# Fitting a nanobody to a Bacillales acetyltransferase

A site that mixes greasy and charged side chains poses a chemical problem: a binder must cover the nonpolar surface without burying charges that have no partner. This GCN5 family acetyltransferase from Bacillales offered such a mixture. Target and binder were modeled together, so every structure and binding outcome here is a prediction rather than a measurement.

Target sequence: MKIRMGTIEDVTSIAQVHVASWQTTYKGIISDDYLNNLSVESRLNNWNGVFQNPKPDHAVIVVENDDGAIVGFTHGGKCRSEQYNFDSEVYSIYLLKEYQGQGYGKALFSTLINHLKLHNYHSCMLWVLADNSAKAFYSSLGGKIFAEKDIQIGNDILKELAFGWDELV

Starting nanobody: EVQLVESGGGLVQPGGSLRLSCTASGMFTSDSTRGWYRQAPGNQRELAATISRRGRTKYADSVKGRFTISRDKNTVYLQMNSLKPEDTAVYYCHLEDFGSAPEDDQYWGQGTQVTVSS

Structure prediction before any mutation:
């Protein structure tokens, strides 16, 4: 496995992994109608925007398999909410299903956390759907639940939980 | 899924005015921050203006006093007055939504060209 900073040349692969990982991770949690209507082209446009507005303290980090294919990514930076007492945030972390449970997620998370530490961030938070089994993963990384909120995805109202790290290790 | 459609770009003489609009469609929360960014050839996208859910505005120093951002329901406007050649750029509307979908809470439009010809 190879972890590296993502570049604008990775946008198509990131968009494809984003959609594919959503369709497997959220099956049974988010409606099939919503998941089936996700668009790689829409994700490509949004990821182009991210790479065209780079911020040195933010990061898009990708993981490659042994064949050089991108199979996962993470995105993080400055905390977007002013409501909570954390200075950074993991915006997303996704893996293709067949690469889950093999240490790739921990490698992505650790690499992002190191980047945030190098840019003088001291704490971090993230949101995860309450019904997402990834809660156990974040707990195993030392995250602690500190908040919850309702969100609307399609026609459904779902619950999100916030995990926090008061100190970056 | 959120979609953003910009309009109102074009060619204008220095000192002129343009009004950009950006309509958001799809499902997003009321707790969204909207903005306009611009990108000149060879440069990164840079902030021009943002407006929060409660109407709090922020402006880049280079446009302060000349540009006004406003919002009405799903549409955000950028009134651009006293335009200068250095304002020439593609203007992108931006939406950051903290609750519609994980990681999909940042959205960009396709861009609209503003050209200020000296």
């Amino acid at each position: 496995m190879k972890i590296r900073m993502g570049t604008i040349e990775d946008v198509t692969s990131i968009a494809q992994v984003h959609v594919a990982s959503w369709q497997t991770t959220y099956k049974g949690i988010i409606s099939d109608d919503y998941l089936n209507n996700l668009s790689v082209e829409s994700r490509l446009n949004n990821w182009n925007g991210v790479f065209q507005n780079p911020k040195p303290d933010h990061a898009v980090i990708v993981v490659e398999n042994d064949d050089g294919a991108i199979v996962g990514f993470t995105h993080g930076g400055k905390c977007r909410s002013e409501q909570y007492n954390f200075d950074s945030e993991v915006y997303s972390i996704y893996l293709l299903k067949e690469y889950q449970g093999q240490g790739y997620g921990k490698a992505l998370f650790s690499t992002l956390i190191n980047h945030l530490k190098l840019h003088n961030y001291h704490s971090c938070m993230l949101w995860v759907l309450a019904d997402n089994s990834a809660k156990a993963f974040y707990s195993s990384l030392g995250g602690k639940i500190f908040a919850e909120k309702d969100i609307q995805i399609g026609n459904d109202i779902l619950k999100e939980l916030a995990f926090g790290w008061d100190e970056l290790v | 899924e959120v979609q953003l459609v910009e309009s109102g770009g074009g060619l204008v003489q220095p000192g002129g005015s343009l009004r950009l609009s950006c309509t958001a469609s799809g499902m997003f929360t009321s707790d969204s921050t909207r903005g306009w960014y611009r990108q000149a050839p060879g440069n990164q996208r840079e902030l021009a203006a943002t407006i929060s859910r409660r109407g709090r505005t922020k402006y880049a120093d280079s446009v302060k006093g000349r540009f006004t951002i406003s919002r009405d329901k799903n549409t955000v406007y950028l009134q651009m007055n006293s335009l200068k050649p250095e304002d020439t750029a593609v203007y992108y509307c931006h939406l950051e939504d903290f609750g519609s979908a994980p990681e999909d809470d940042q959205y960009w439009g396709q861009g609209t060209q503003v050209t200020v010809s000296s």

Numbering is sequential along each chain and follows no antibody scheme. Initially, the binder's CDR3 loop lay against target Trp22, Tyr26 and Arg80, while its framework met target Gln52, Asn53 and Pro54. Each round mutated the template, the best design so far, which was replaced only when predicted affinity rose.

## Round 1: D31I, D104P, D105V

Replacing these aspartates lowered predicted affinity sharply. Binder Asp31 in CDR1 had no stable contact, while in CDR3, Asp104 grazed target His18 and Arg43 and Asp105 formed a salt bridge with target Arg80. Valine could not supply that charge, but the variant had no reliable placement, and no single mutation could be blamed.

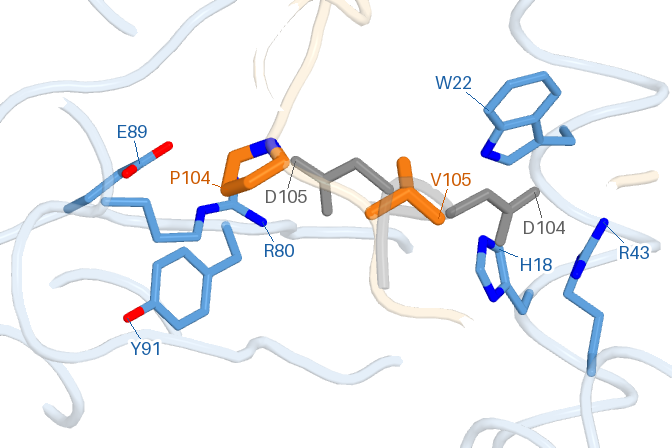
D104P and D105V, overlaid on the earlier pose near target His18, Arg43 and Arg80, with old side chains gray, new ones orange and target residues blue. Dashes in these pictures mark polar contacts in a single prediction; the text counts only contacts that most of the models share.

## Round 2: G99L, S100R, Y107F

Predicted affinity fell steeply with these CDR3 mutations. Binder Gly99 had brushed target Lys149 and Ile151, Ser100 had no lasting partner, and Tyr107 had skimmed target Arg43 and Asn46. Added bulk or positive charge may have hurt, though the binding position became too uncertain to tell.

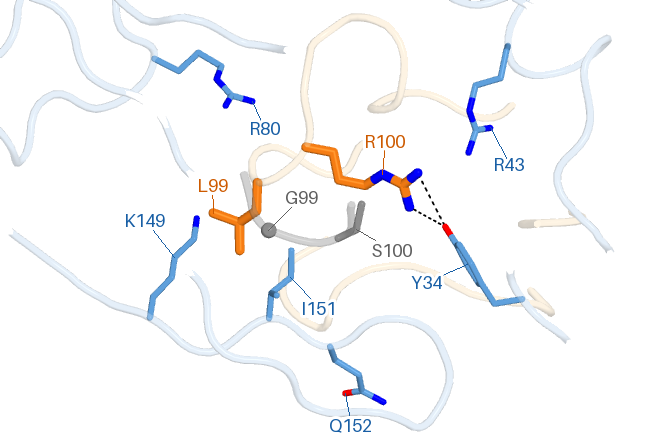
G99L and S100R, with target Arg80, Lys149 and Ile151.

## Round 3: F98Y

Adding a hydroxyl to this CDR3 ring left predicted affinity essentially unchanged. Like phenylalanine, binder Tyr98 rested on target Arg80, and its backbone also hydrogen-bonded to target Lys149. Either ring apparently suited the arginine, and the template kept Phe98.

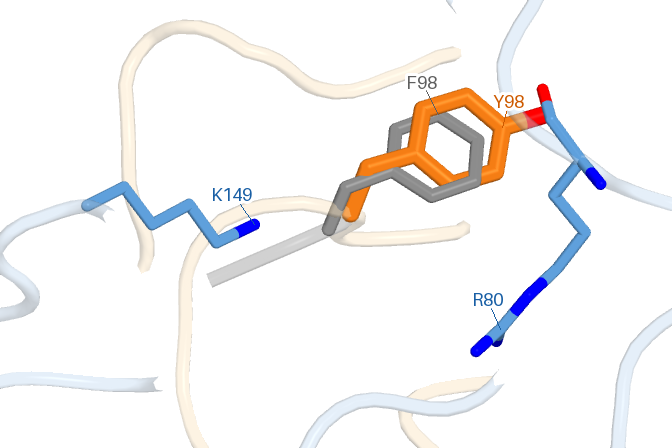
F98Y beside target Arg80 and Lys149.

## Round 4: G99Y

G99Y alone caused a large fall in predicted affinity and left no trustworthy complex. Binder Gly99 had only lightly met target Lys149 and Ile151. Perhaps there was little room there, or the loop needed the backbone angles that glycine allows.

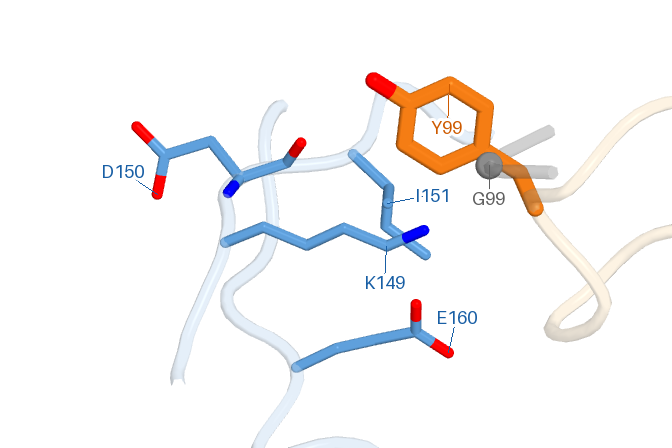
G99Y overlaid on the earlier pose, near target Lys149 and Ile151.

## Round 5: E96W, G99D, Q106K

This CDR3 combination sent predicted affinity far down, with no dependable binding position. Binder Glu96 had lain against target Arg80, and Gln106 against target Val50. The mutations removed an acid beside arginine, put a charge beside valine and again displaced Gly99; any could have contributed.

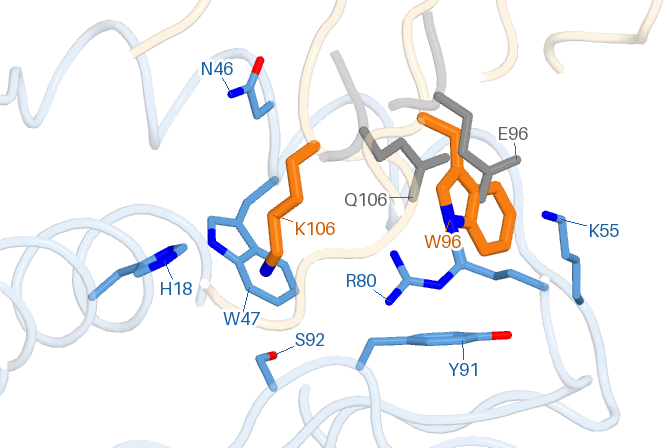
Q106K and E96W, with target Asn46, Lys55, Arg80 and Tyr91.

## Round 6: S100H, A101G, D104I

A steep drop in predicted affinity followed these mutations. Binder Ser100 had lacked a steady partner, Ala101 had grazed target Ile153, and Asp104 had sat at the edge of target His18 and Arg43. Such faint contacts did not explain the loss, and the new ones could not be modeled reliably.

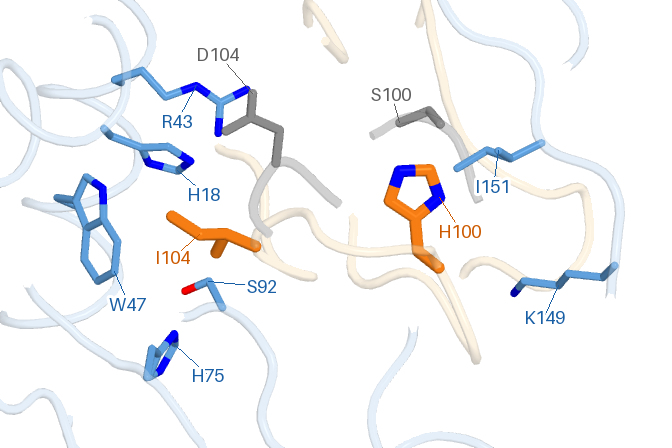
D104I and S100H, with target His18, Arg43, Lys149 and Ile151.

## Round 7: D104P

Tested alone, D104P still cut predicted affinity heavily and left the placement unresolved. Binder Asp104 had only brushed target His18 and Arg43. Every replacement tried here removed its negative charge, which may have mattered near arginine, although proline also restricts the backbone.

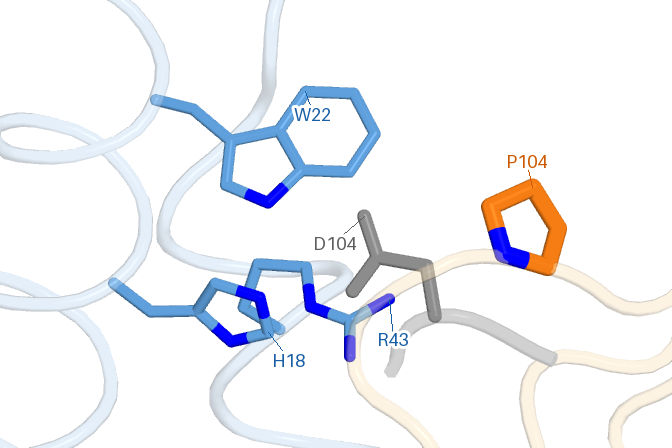
D104P near target His18, Trp22 and Arg43.

## Round 8: E96T

Predicted affinity dropped greatly with E96T, and no convincing complex emerged. Binder Glu96 had rested against target Arg80. Threonine is shorter and neutral, so the loss suggested a need for glutamate's charge, its reach, or both.

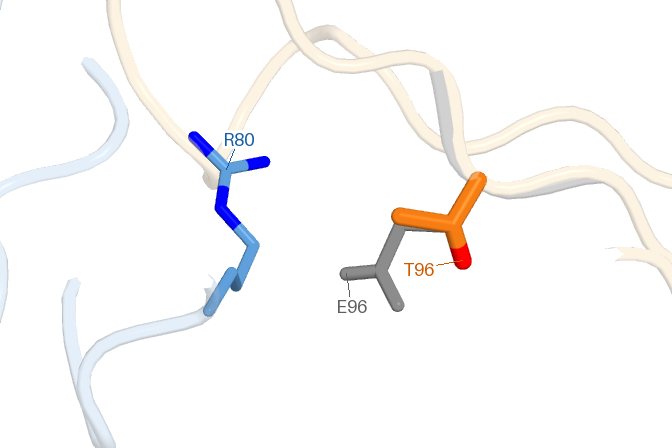
E96T overlaid on the earlier pose, beside target Arg80.

## Round 9: P102E, D104F, Y107H

Together these brought a large decline in predicted affinity. Binder Pro102, in CDR3, had nestled against target Trp22 and Tyr26, rings that offer a carboxylate little compensation for lost water. However, the light contacts of binder Asp104 and Tyr107 near target Arg43 were also at stake, and the variant's position was uncertain.

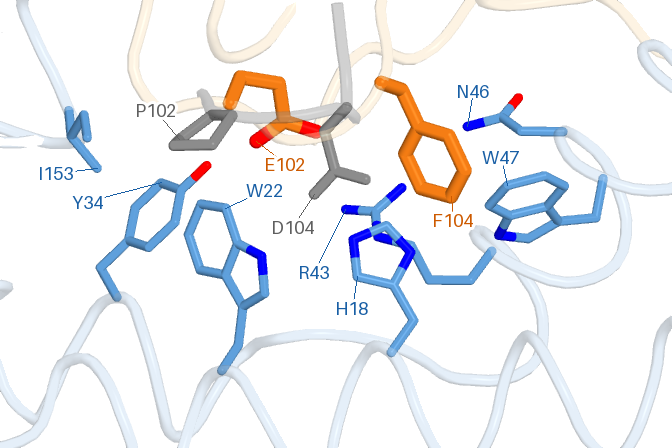
D104F and P102E overlaid on the earlier pose, near target His18, Trp22 and Arg43.

## Round 10: A101Y

With A101Y, predicted affinity fell a long way. Binder Ala101 had just reached target Ile153. No secure placement was found for the tyrosine variant, so crowding by the ring was plausible but unconfirmed.

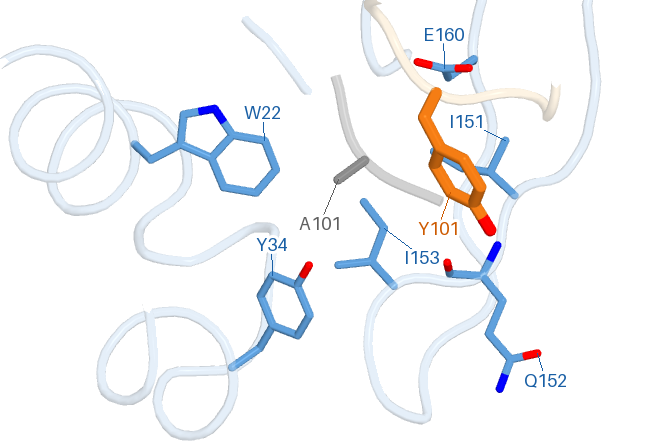
A101Y overlaid on the earlier pose, near target Trp22, Ile151 and Ile153.

## Round 11: E96Q, S100F, A101Y

Predicted affinity was again far lower, without a credible complex. Glutamine kept the length of binder Glu96 but lacked its charge beside target Arg80, while rings replaced the scarcely engaged Ser100 and Ala101. Because A101Y was damaging alone, the other mutations could not be judged.

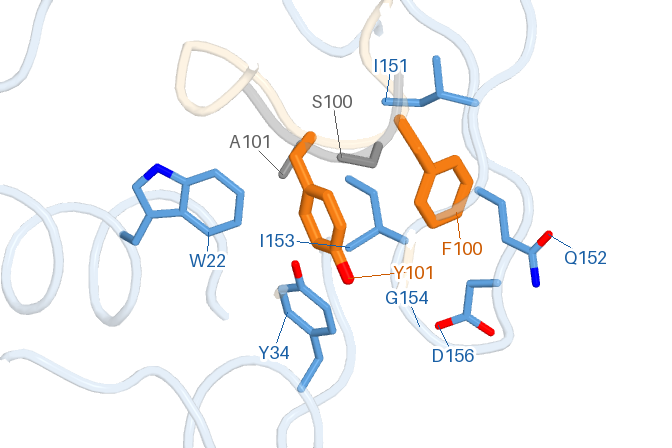
A101Y and S100F overlaid on the earlier pose, near target Tyr34, Ile151 and Ile153.

## Round 12: P102E, D104K, Y107H

This set lowered predicted affinity, and the starting design remained the template. As in round 9, glutamate replaced the binder proline that lay on target Trp22 and Tyr26, and histidine replaced Tyr107. Lysine at 104 reversed a charge near target Arg43, but repulsion remained a guess because the placement was unreliable.

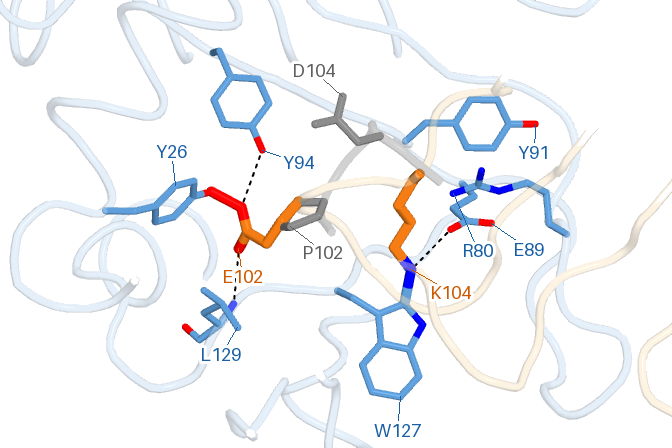
P102E and D104K, with target Tyr26, Arg80, Tyr94 and Trp127.

## Round 13: P102L

Predicted affinity rose sharply with P102L, which became the template. Binder Leu102 kept proline's contacts with target Trp22 and Tyr26 and also reached Ile30, Leu129, Ile151 and Ile153. Its branched hydrocarbon probably filled a hydrophobic pocket that proline had only partly occupied.

Elsewhere, binder Ala101 settled against target Val128, and binder Glu96 formed a salt bridge with target Lys55. Binder Asp105 met target Tyr91 but lost its salt bridge to Arg80, which was evidently dispensable in this setting.

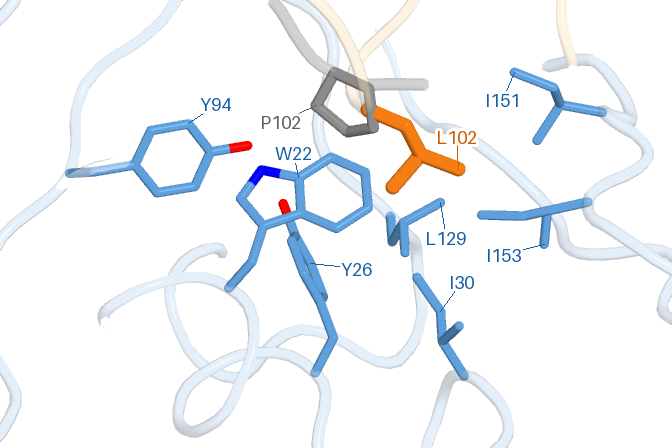
P102L among target Trp22, Tyr26, Ile30, Leu129, Ile151 and Ile153.

## Round 14: G99A

Even this added methyl group made predicted affinity fall, so glycine stayed. Binder Ala99 retained the template's backbone hydrogen bond to target Lys149 and gained contact with Arg80. Meanwhile, binder Asp105 left target Arg80, and binder Glu1 lost a hydrogen bond to target Ser39. As with the larger replacements, a side chain here may have disturbed the loop's fit.

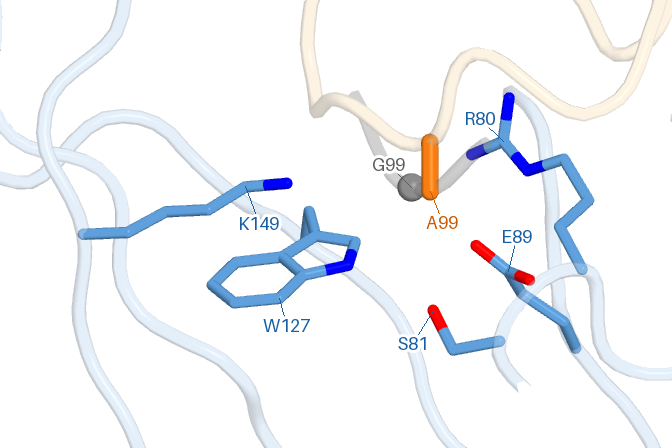
G99A near target Arg80, Trp127 and Lys149.

## Round 15: F98D, S100K, L102M

These mutations reduced predicted affinity greatly and were discarded. Binder Asp98 leaned on target Arg80 and Ser81, where phenylalanine had only grazed Arg80, and Lys100, like serine, made faint contacts around target Trp127 and Glu160. Binder Met102 abandoned leucine's pocket for target Trp127, Val128 and Tyr138, with backbone hydrogen bonds to Tyr94 and Trp127. Vacating the pocket was probably costly, though which mutation caused the shift was unknown.

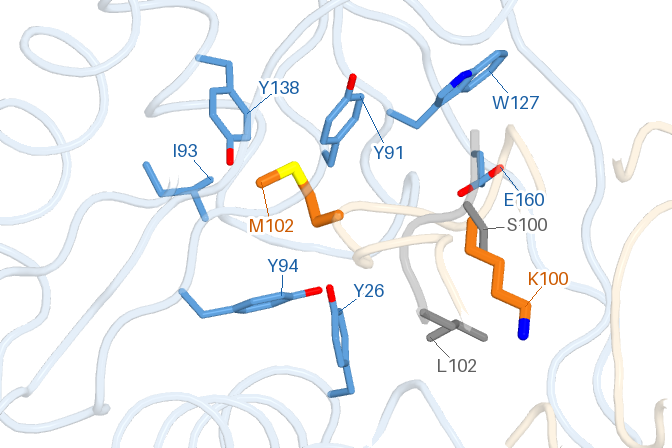
L102M and S100K, with the old binder overlaid on the new pose near target Tyr94, Trp127, Tyr138 and Glu160.

## Round 16: D97P, E103D, Q106F

A large rise in predicted affinity carried all these CDR3 mutations into the template. Binder Gln106 had lain on target Val50, whereas Phe106 also reached His75, Arg80 and Tyr91, partners suited to a broad, flat ring. Binder Asp97 had only skimmed target Arg80, and Glu103 target Tyr91; Pro97 and Asp103 each made a backbone hydrogen bond to Arg80. Proline may also have stiffened the loop.

In CDR1, binder Phe28 gained contact with target Trp22 and Tyr34, while binder Glu96 lost its salt bridge to target Lys55. The gain could not be assigned to any one mutation.

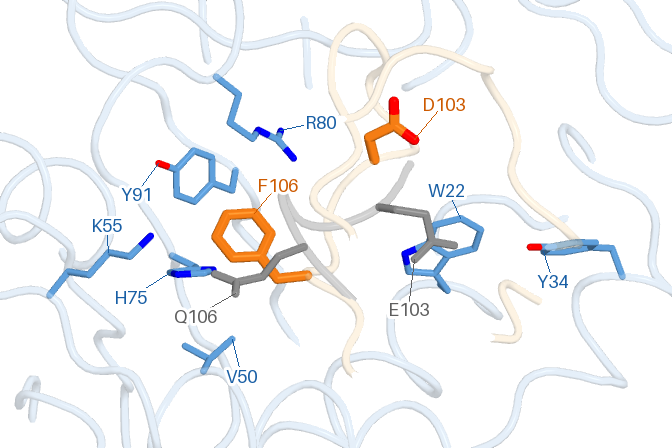
Q106F and E103D, with target Val50, His75, Arg80 and Tyr91.

## Round 17: F106V

Predicted affinity fell with F106V, and the template kept phenylalanine. Binder Val106 merely brushed target Asn46 and Val50, no longer reaching His75, Arg80 or Tyr91. Binder Phe28 also left target Trp22, and the salt bridge from binder Arg56 to target Glu82 disappeared. This isolated a contribution from Phe106 and suggested that hydrophobicity without reach was insufficient.

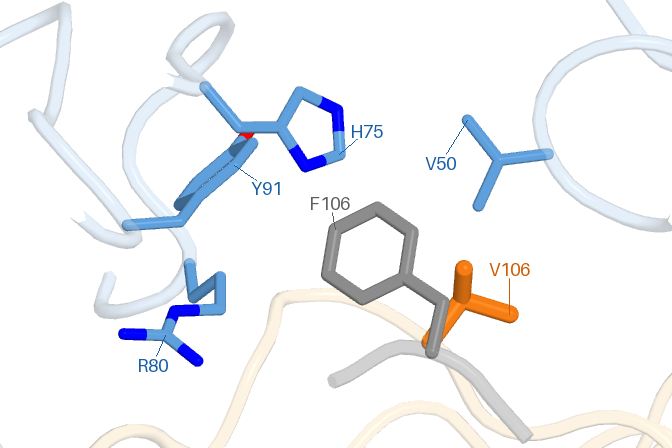
F106V near target Val50, His75, Arg80 and Tyr91.

## What the predictions favored

The best design came from round 16 and carried D97P, P102L, E103D and Q106F. Its interface was modeled with confidence, and its predicted affinity was far above that of the start.

Final nanobody: EVQLVESGGGLVQPGGSLRLSCTASGMFTSDSTRGWYRQAPGNQRELAATISRRGRTKYADSVKGRFTISRDKNTVYLQMNSLKPEDTAVYYCHLEPFGSALDDDFYWGQGTQVTVSS

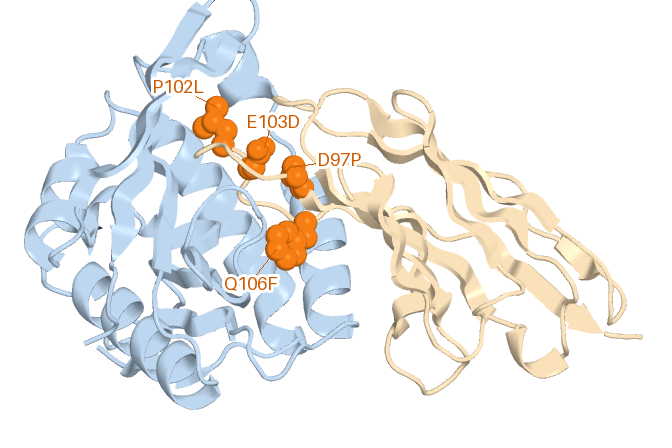
The final complex, with the target pale blue, the binder pale orange and side chains that differ from the start as orange spheres.

The predictions favored two nonpolar anchors on the binder: leucine at 102, in the pocket lined by target Trp22, Tyr26, Ile30, Leu129 and Ile153, and an aromatic ring at 106, across target Val50, His75, Arg80 and Tyr91. Pro97 and Asp103 were favored as part of a set, with their backbones bonding to target Arg80.

Around these anchors, the models favored keeping binder Glu96 and a ring at 98 beside target Arg80, and Asp104, which ended up hydrogen-bonded to target His18, Trp22 and Tyr94. The framework's contacts, including Glu1 with target Arg43 and Trp108 along the helix bearing target Asn46, persisted but were never tested by mutation.

The predictions argued against any side chain at binder position 99, bulk at 101, a short neutral residue at 96, proline at 104, shrinking 106 and, less certainly, charge at 102. This target appeared to want its hydrophobic hollows filled by a loop that kept its small residues and key acids in place.